Designing a minibinder against a Bacteroides IS110-family transposase

The target is a transposase of the IS116/IS110/IS902 family from Bacteroides, possibly only one domain of it; transposases are enzymes that move segments of DNA. The chemical problem is a mixed surface. Greasy and aromatic side chains from several helices form patches that call for a well-fitted nonpolar partner, but acidic and basic residues run alongside them, so a binder that is merely oily leaves charges unanswered. The binder is a minibinder of 63 residues. Every structure and every verdict on binding here comes from computation; nothing has been measured at the bench.

Target sequence: MDVVLTNARDVKNITERKTDESDAEWLMLLHQYGLLKASFQPHNDAKRMRTLTRHRDTLSREASSIVLRMQKAMQQMNIKLTLVLSDITGKSGIRIIEAILAGERDPKKLADLADIQCKTPKEEIAKALEGNWEEDLLFVLRQNYDTFKHFCAQLDRCDTELEKLMENYRTEVAGTGRPSYKSDEKTL

Starting binder sequence: RLSPYFKLLMFIILALTDPEYPPEARRFVNENAPEIIRALITGDDDALQSLYDRGMEVVRAAR

Structure prediction before any mutation:
């Protein structure tokens, strides 16, 4: 606890600066708190982070584009899910879309799939789900939904790679509670 | 899924070192440093995620 209080001045010094000089102070502060290994090399190691995060950003934008195509297919069938759900890829939206693709057509049964935390009245949800169902548009919706799931899986894999990268820079103190590892005499 | 701790730590490092990040990202990190350090030390996932989301909104708004 004393270490945390002592470092409050270092945090204040960062907040009072407005120049690039704070970059080195930030890295030193992260090292002092044990939040980043001393072996972190900002230019080389950050390049690996940039490559993966830029790729992740691309996947995320592609997933957002797929969601828009799912919305378009549903709107063409008079399904206005975005009017009653704040996030159609949330728990309620995914349940409803999967049921539609599985053949459910009853607006009341579809509305009952909304999560218990959804505050929209189920009567309003059911009205948004009175679709004009067309097999070609259902096929388009299915294709986009499968693609959306694929991008979600790729985002999860990308996050796993980022986590592996970040584990290389996590300090042993933060993970073990021990101050350092001794060699052999170095052995123990 | 990448933990909120790693998301925020990565955001800080990129905001400070990636020339393609807007200068507003560095400003966000500097202006919120006490909150950021507290969240990293305590491991409060809600605080970590909120800071990351706010930081990424700064980046998106500047692009």

On the target, the nonpolar part of the site includes V4, V11, I14, W26, L29, L30 and Y33, with M49, L162 and M166 further along. The acids D23, D159, E163 and E167 and the bases R50, R54 and R170 lie among them. Two binder helices, called helix 1 and helix 2 below, and the loops beside them face this surface. The starting binder has no reliable predicted placement, so its contacts cannot be read.

The binder is altered by F to N at position 6, in helix 1, and I to M at position 37, in helix 2. Its modelled grip on the target is thereby tightened greatly, and both changes are carried forward. A pose can now be read: N6 hydrogen-bonds to the target's E163 and E167 and rests on M166, while M37 lies among W26, L29, Y33 and L35. A likely reason is that a polar amide suits the acids better than a phenyl ring does, though the two changes are not separated.

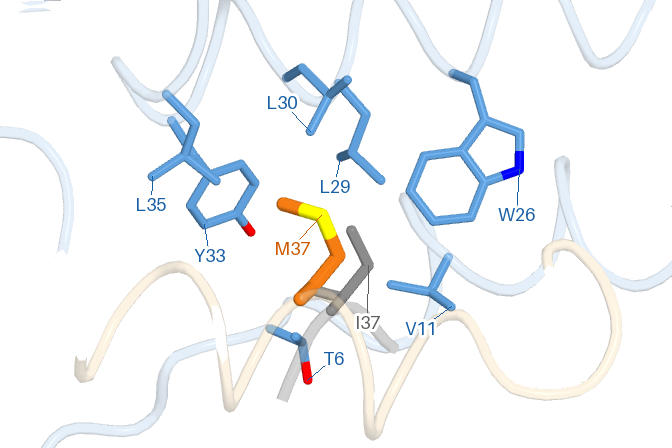
Close-up of I37M, with the old side chain gray, the new one orange and target residues T6, V11, W26, L29, L30, Y33 and L35 blue. Each close-up shows one of several predicted models, with close polar atoms joined by dashes; only those that persist from model to model count as bonds in the text.

The next mutant carries N to H at position 6 and L to M at position 40. N6 bonds to E163 and E167, and L40, in helix 2, sits against the target's L35. Given these changes, the variant is expected to fall short of the best design so far, which stays in place. H6 keeps a hydrogen bond to E163 but only touches E167, and M40 reaches both L30 and L35. The weaker polar pairing at position 6 may contribute, as may the loss of the hydrogen bonds from R1's backbone to T160 and from S3's side chain to E163.

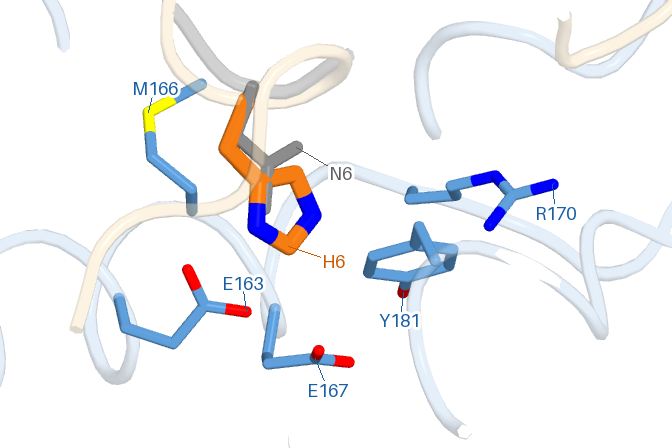
Close-up of N6H, with target residues E163, M166, E167, R170 and Y181.

Three changes in helix 1 come together: Y to M at position 5, M to F at position 10 and I to E at position 13. Y5 hydrogen-bonds to the backbone of L35 and rests on R170, A174 and G175; M10 fits among M49, T53, L162 and M166; I13 lies against F40 and M49. The predicted consequence for binding is severe impairment, and the mutant is dropped. No dependable pose remains, so there are no new contacts to compare. An acid at position 13 would probably sit badly beside F40 and M49, but the blame cannot be divided.

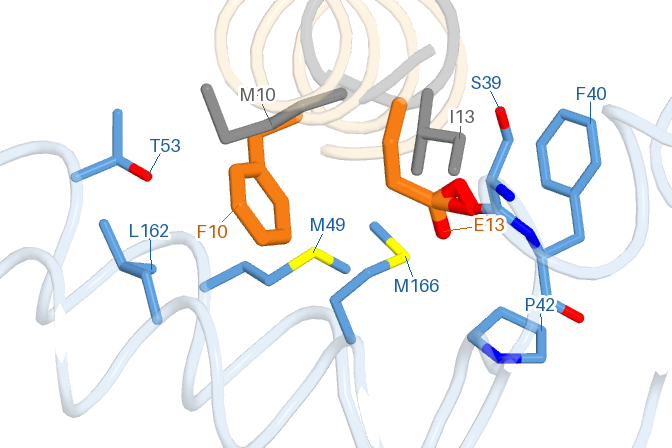
Close-up of I13E and M10F, with target residues S39, F40, P42, M49, T53, L162 and M166.

I to E at position 41, in helix 2, is a single change. I41 rests on the target's Y33. Relative to the best design so far, this mutant is predicted to bind about the same, and it is not carried forward. E41 makes only loose contact with V3, V4, N7 and Y33, and Y5 loses its hydrogen bond to the backbone of L35. New contacts elsewhere, such as I13 against L36 and E20 against R54, may offset these losses.

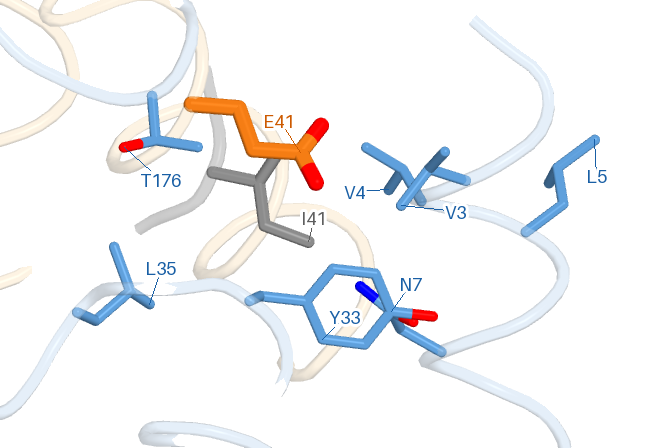
Close-up of I41E, with target residues V3, V4, L5, N7, Y33, L35 and T176.

The binder is altered by A to R at position 33, where the small helix 2 side chain touches the target's I14 and W26. Its predicted grip is left about as it was, and A33 is retained. R33 still covers W26 and adds L29, but I14 is given up. The long nonpolar stretch of arginine can plausibly lie along these greasy residues, which would explain why a charged side chain is tolerated.

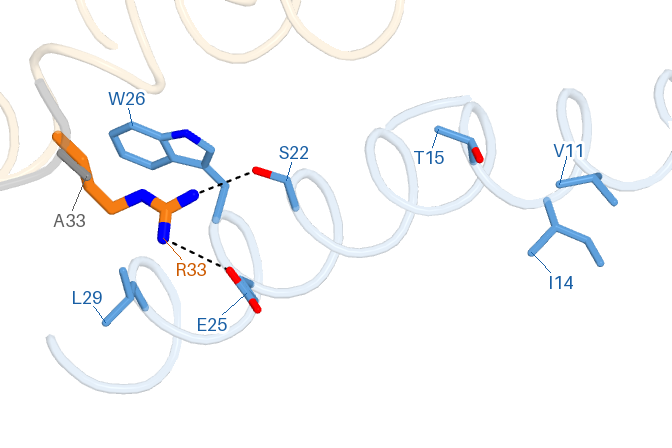
Close-up of A33R, with target residues V11, I14, T15, S22, E25, W26 and L29.

S to D at position 3, I to R at position 41 and T to E at position 42 are made together. S3, in the loop before helix 1, hydrogen-bonds to E163 through both backbone and side chain; I41 rests on Y33; T42 is only near G175. The variant is expected to bind less well than the best design so far, which is kept. D3 holds its backbone bond and gains salt bridges with R170 and R178, while R41 shifts to V173 and E42 lies near V173 and T176. Losing the firm contact with Y33 is a weak explanation, since E41 gives it up too without an evident penalty. The contacts leave the cause open.

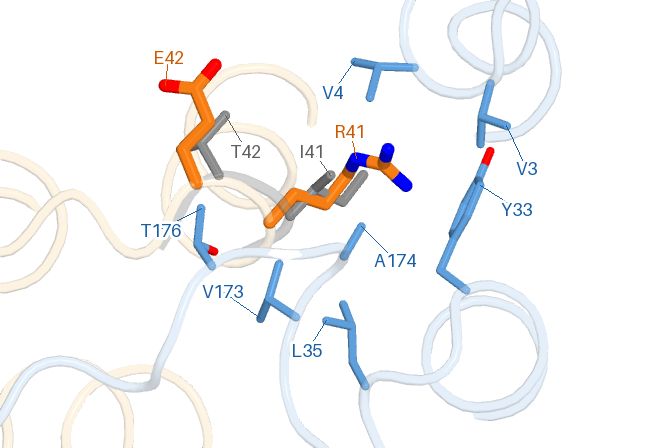
Close-up of I41R and T42E, with target residues V3, V4, Y33, L35, V173, A174 and T176.

The binder is changed by N to V at position 6, N to Y at position 30 and A to S at position 33. N6 bonds to E163 and E167. N30, in helix 2, touches I14 and hydrogen-bonds to S22 and W26, beside A33 on I14 and W26. What is predicted to follow is impairment, so none of the three is kept. V6 rests on E163 and M166 without a hydrogen bond, Y30 turns to D23 and W26, and S33 bonds to W26. Valine cannot answer the two acids with a polar group, which is one probable cost among the three changes.

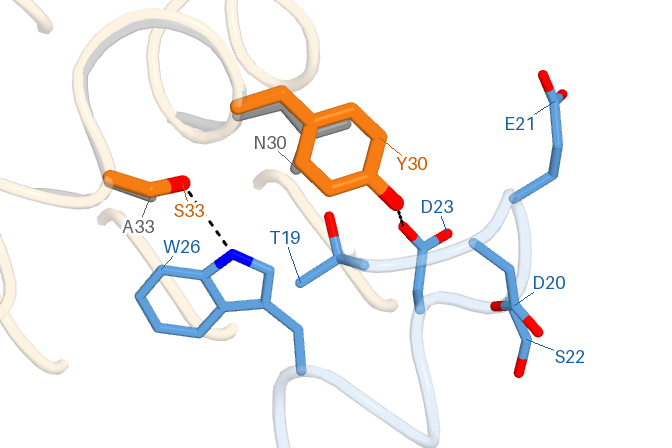
Close-up of N30Y and A33S, with the old binder laid onto the new pose and target residues T19, D20, E21, S22, D23 and W26.

E to Q at position 20 is tested alone. E20, in the loop between the helices, forms a salt bridge with the target's R54. Relative to the best design so far, the mutant is predicted to bind about equally well, and it is not adopted here. Q20 stays against R54 and replaces the salt bridge with a hydrogen bond. That remaining polar contact is probably enough to make up for the lost charge.

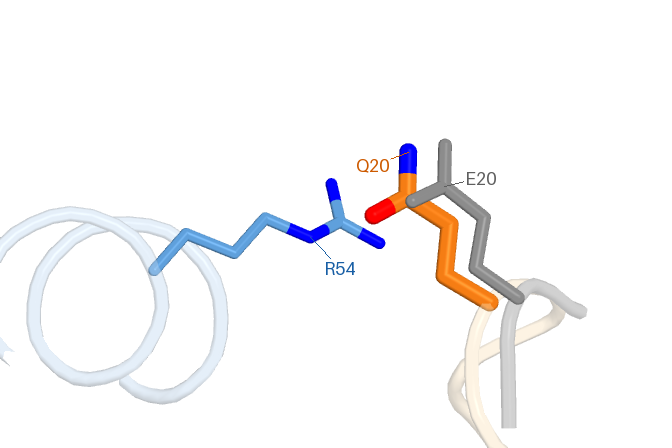
Close-up of E20Q, with target residue R54.

The next binder is altered by Y to R at position 5, N to E at position 6 and P to E at position 34. Y5 bonds to the backbone of L35 and lies on R170, A174 and G175; N6 bonds to E163 and E167; P34, in helix 2, touches V11. The modelled grip is loosened, and the previous best remains. R5 has only slight contact with L35, T171 and V173, E6 keeps M166 but loses its hydrogen bonds, and E34 still touches V11. Placing an acid next to E163 and E167 probably creates repulsion, though the other changes may also matter.

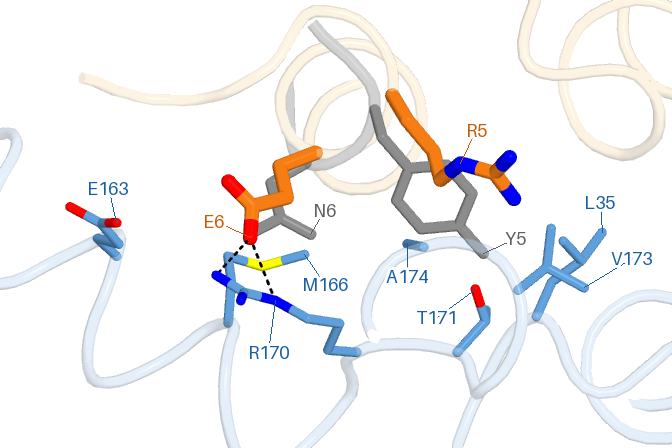
Close-up of Y5R and N6E, with target residues L35, E163, M166, R170, T171, V173 and A174.

R to F at position 1, E to Q at position 20 and R to Q at position 38 are combined. R1, in the opening loop, hydrogen-bonds to T160 through its backbone; E20 pairs with R54; R38, in helix 2, is only close to L5. This variant is expected to surpass the best design so far, and all three changes are carried forward. F1 keeps the backbone bond and adds contact with Y181, Q20 bonds to R54, and Q38 settles on L5. An aromatic ring beside Y181 is a plausible gain, but Q38 may share in it; Q20 alone made little difference.

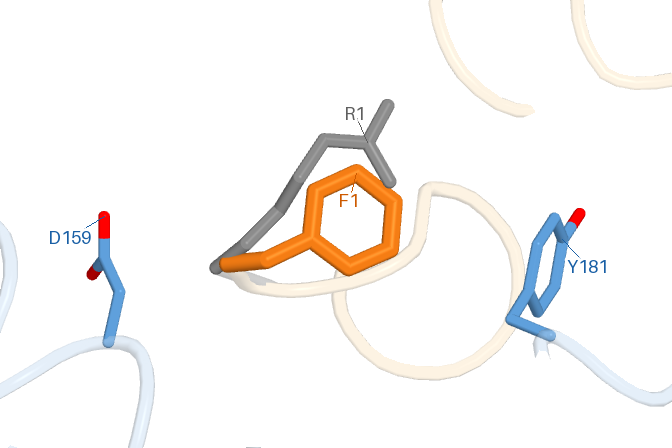
Close-up of R1F, with target residues D159 and Y181.

L to I at position 9 is a single change in helix 1, where L9 touches the target's L30, L36 and M166. What is predicted to follow for binding is enhancement, and I9 is carried forward. It keeps L30 and M166 but releases L36. Nearby, Y5 gains contact with L35 and A174, and the backbones of L40 and G175 pair, although F1 loses its backbone bond to T160. The branched side chain may simply fit better here; its own contacts do not fully explain the gain.

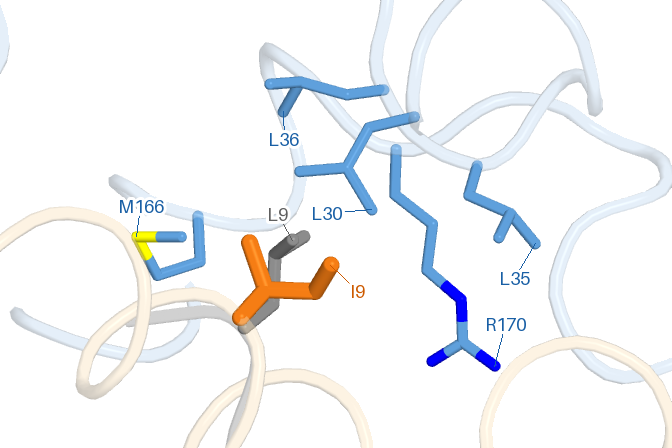
Close-up of L9I, with target residues L30, L35, L36, M166 and R170.

D to H at position 18, M to L at position 37 and Q to V at position 38 are made together. D18, in the loop after helix 1, touches R50 and forms a salt bridge with R54. M37 lies among T6, W26, L29, Y33 and L35, and Q38 rests on L5. Relative to the best design so far, this mutant is predicted to bind much less well, and it is set aside. With no trustworthy pose, there are no replacement contacts to read. Losing the negative charge opposite two arginines is a reasonable suspect, but it is not isolated.

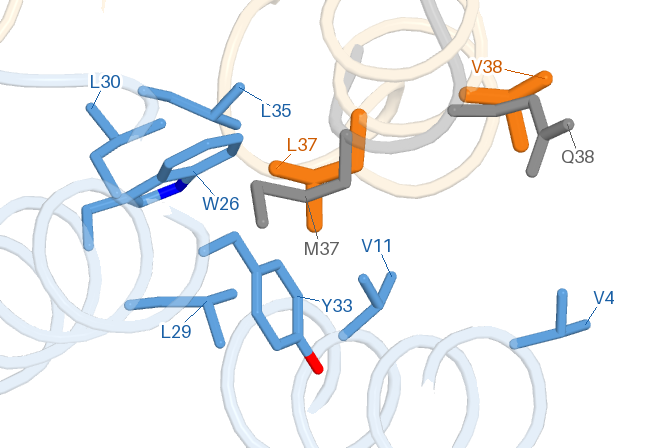
Close-up of M37L and Q38V, with target residues V4, V11, W26, L29, L30, Y33 and L35.

The binder is altered by N to T at position 30 alone. N30 touches I14 and hydrogen-bonds to S22 and W26. Its predicted grip is loosened severely, and N30 is retained. T30 comes only loosely near T15 and W26, and both hydrogen bonds disappear. Threonine is shorter and lacks the amide, so it probably cannot replace asparagine's polar contacts.

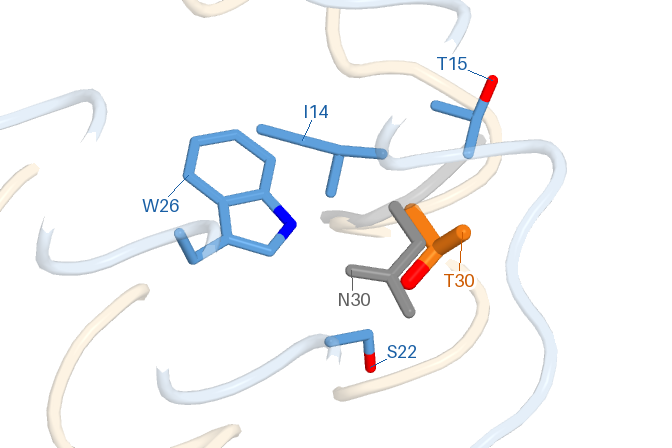
Close-up of N30T, with target residues I14, T15, S22 and W26.

F to R at position 1, N to F at position 6 and M to F at position 37 come as a set. F1 is loosely near D156, D159, T160 and E163, N6 bonds to E163 and E167, and M37 fills the space around W26, L29 and Y33. The variant is expected to fall far short of the best design so far, which is unchanged. The placement is no longer dependable. Phenylalanine at position 6 cannot hydrogen-bond to the acids through its side chain, a likely part of the loss, but the set does not show how much.

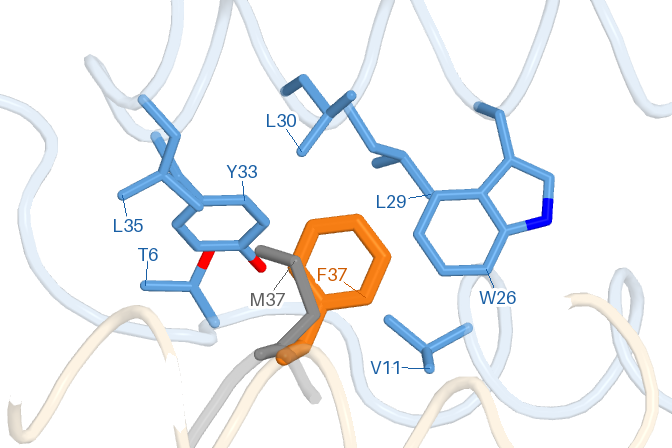
Close-up of M37F, with target residues T6, V11, W26, L29, L30, Y33 and L35.

The binder is changed by L to V at position 14, E to S at position 31 and R to M at position 63. L14, in helix 1, lies against M49, R50 and T53; E31 is merely near T15, and R63, in the tail, near D57. The predicted result is impairment, and the changes are discarded. V14 touches the same three residues, S31 stays near T15, and M63 moves away from D57. M10 also loses T53. Valine's smaller side chain may fill the space less well, but the contacts do not settle the matter.

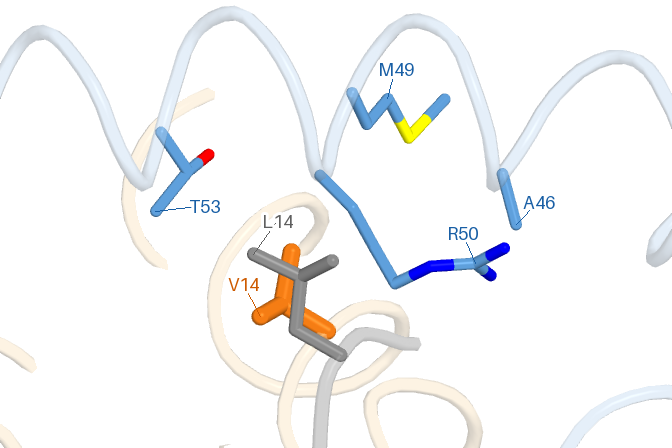
Close-up of L14V, with target residues A46, M49, R50 and T53.

N to W at position 30 and I to M at position 41 are paired. N30 bonds to S22 and W26, while I41 touches V4, Y33, L35 and G177 and pairs with G177 backbone to backbone. Relative to the best design so far, this mutant is predicted to bind less well, and it is not kept. W30 covers I14, T15, S22, D23 and W26 and bonds to D23, yet it loses the earlier hydrogen bonds. M41 reaches N7, Y33 and L35 but gives up V4 and G177. Greater bulk at position 30 apparently does not compensate for these losses.

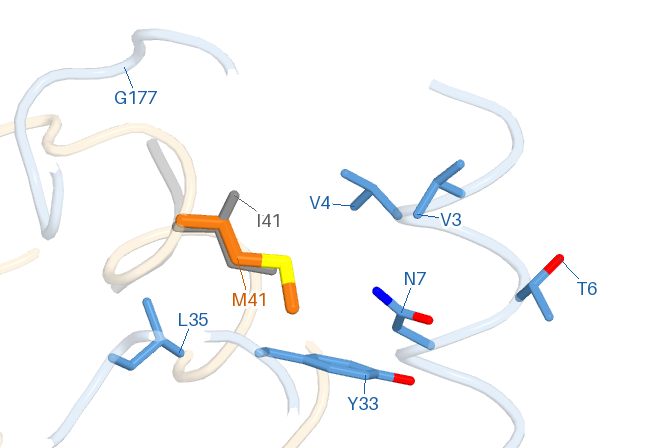
Close-up of I41M, with target residues V3, V4, T6, N7, Y33, L35 and G177.

Y to F at position 5 removes just a hydroxyl group. Y5 hydrogen-bonds to the backbone of L35 and lies on L35, R170 and A174. The modelled grip is loosened, and Y5 stays. F5 still rests on L35 and R170 but loses the hydrogen bond and A174. The missing hydroxyl is the natural explanation, though perhaps not a complete one, because the E41 mutant also lost this bond and came out level in the predictions.

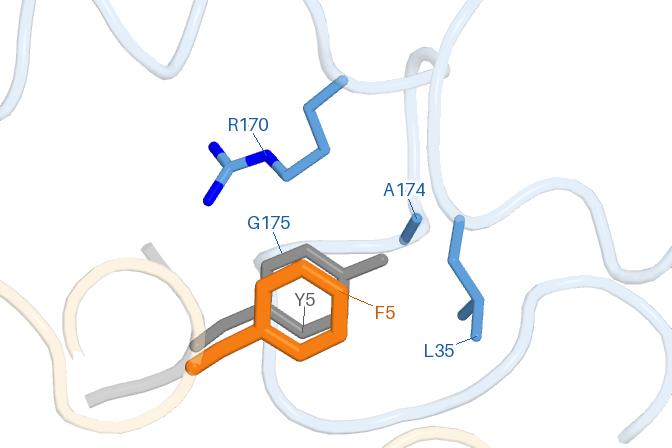
Close-up of Y5F, with target residues L35, R170, A174 and G175.

I to M at position 13, N to M at position 30 and G to S at position 43 are made together. I13 lies on F40 and M49, N30 bonds to S22 and W26, and G43, in the loop after helix 2, is near G175. The variant is expected to fall far short of the best design so far, and it is rejected. No reliable pose survives. Methionine cannot reproduce the amide's hydrogen bonds at position 30, a probable contributor alongside two changes that are not tested alone.

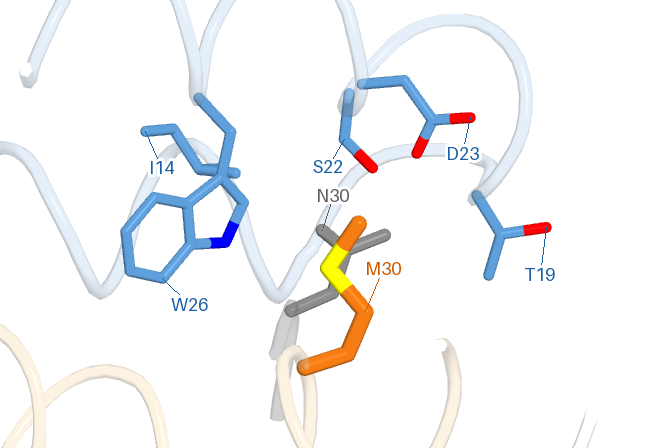
Close-up of N30M, with target residues I14, T19, S22, D23 and W26.

The overall best is therefore the mutant that adds I9 to N6, M37, F1, Q20 and Q38. It is predicted to bind far better than the starting binder, with a confidently modelled interface.

Final binder sequence: FLSPYNKLIMFIILALTDPQYPPEARRFVNENAPEIMQALITGDDDALQSLYDRGMEVVRAAR

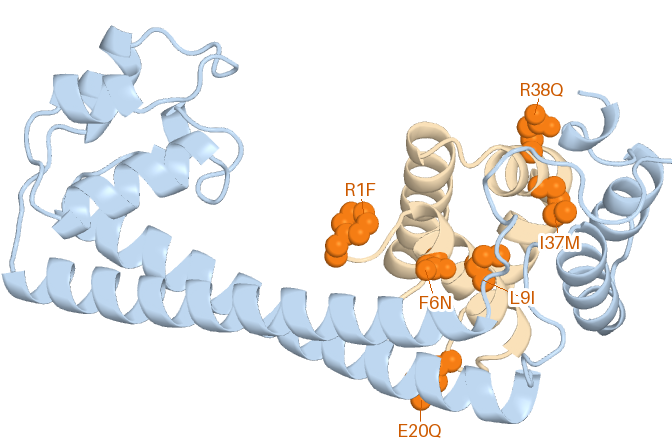
The whole final complex, with the target pale blue, the binder pale orange and the side chains that differ from the start shown as orange spheres.

The predictions favor a binder that covers the greasy patches and still answers the charges. At position 6 they favor a small amide beside E163 and E167; histidine, valine, glutamate and phenylalanine all appear in poorer mutants, though always with other changes. Position 30 also favors asparagine. Threonine alone is predicted to cost a great deal there, and larger side chains do not rescue binding in combination. Position 5 favors tyrosine, whose ring and hydroxyl both find partners.

The nonpolar core needs shape as well as oiliness. Methionine at position 37 appears to suit the pocket around W26, L29 and Y33, while leucine and phenylalanine occur only in failed combinations. Isoleucine is favored over leucine at position 9. M10, I13 and L14 are best left as they are, since their replacements, all tested in groups, give no reason to change them. Near R50 and R54, an acid at position 18 looks worth keeping, though its loss is never tested alone, while position 20 accepts either glutamate or glutamine. An aromatic residue at position 1 is promising beside Y181, but its share of the gain is unproven.

Positions 33 and 41 are more forgiving: arginine at the first and glutamate at the second each leave predicted binding about level, although other replacements there appear in weaker combinations. What to avoid, on this evidence, is the loss of N30's polar contacts, probably an acid facing E163 and E167, and the assumption that a larger side chain or an extra salt bridge must improve binding.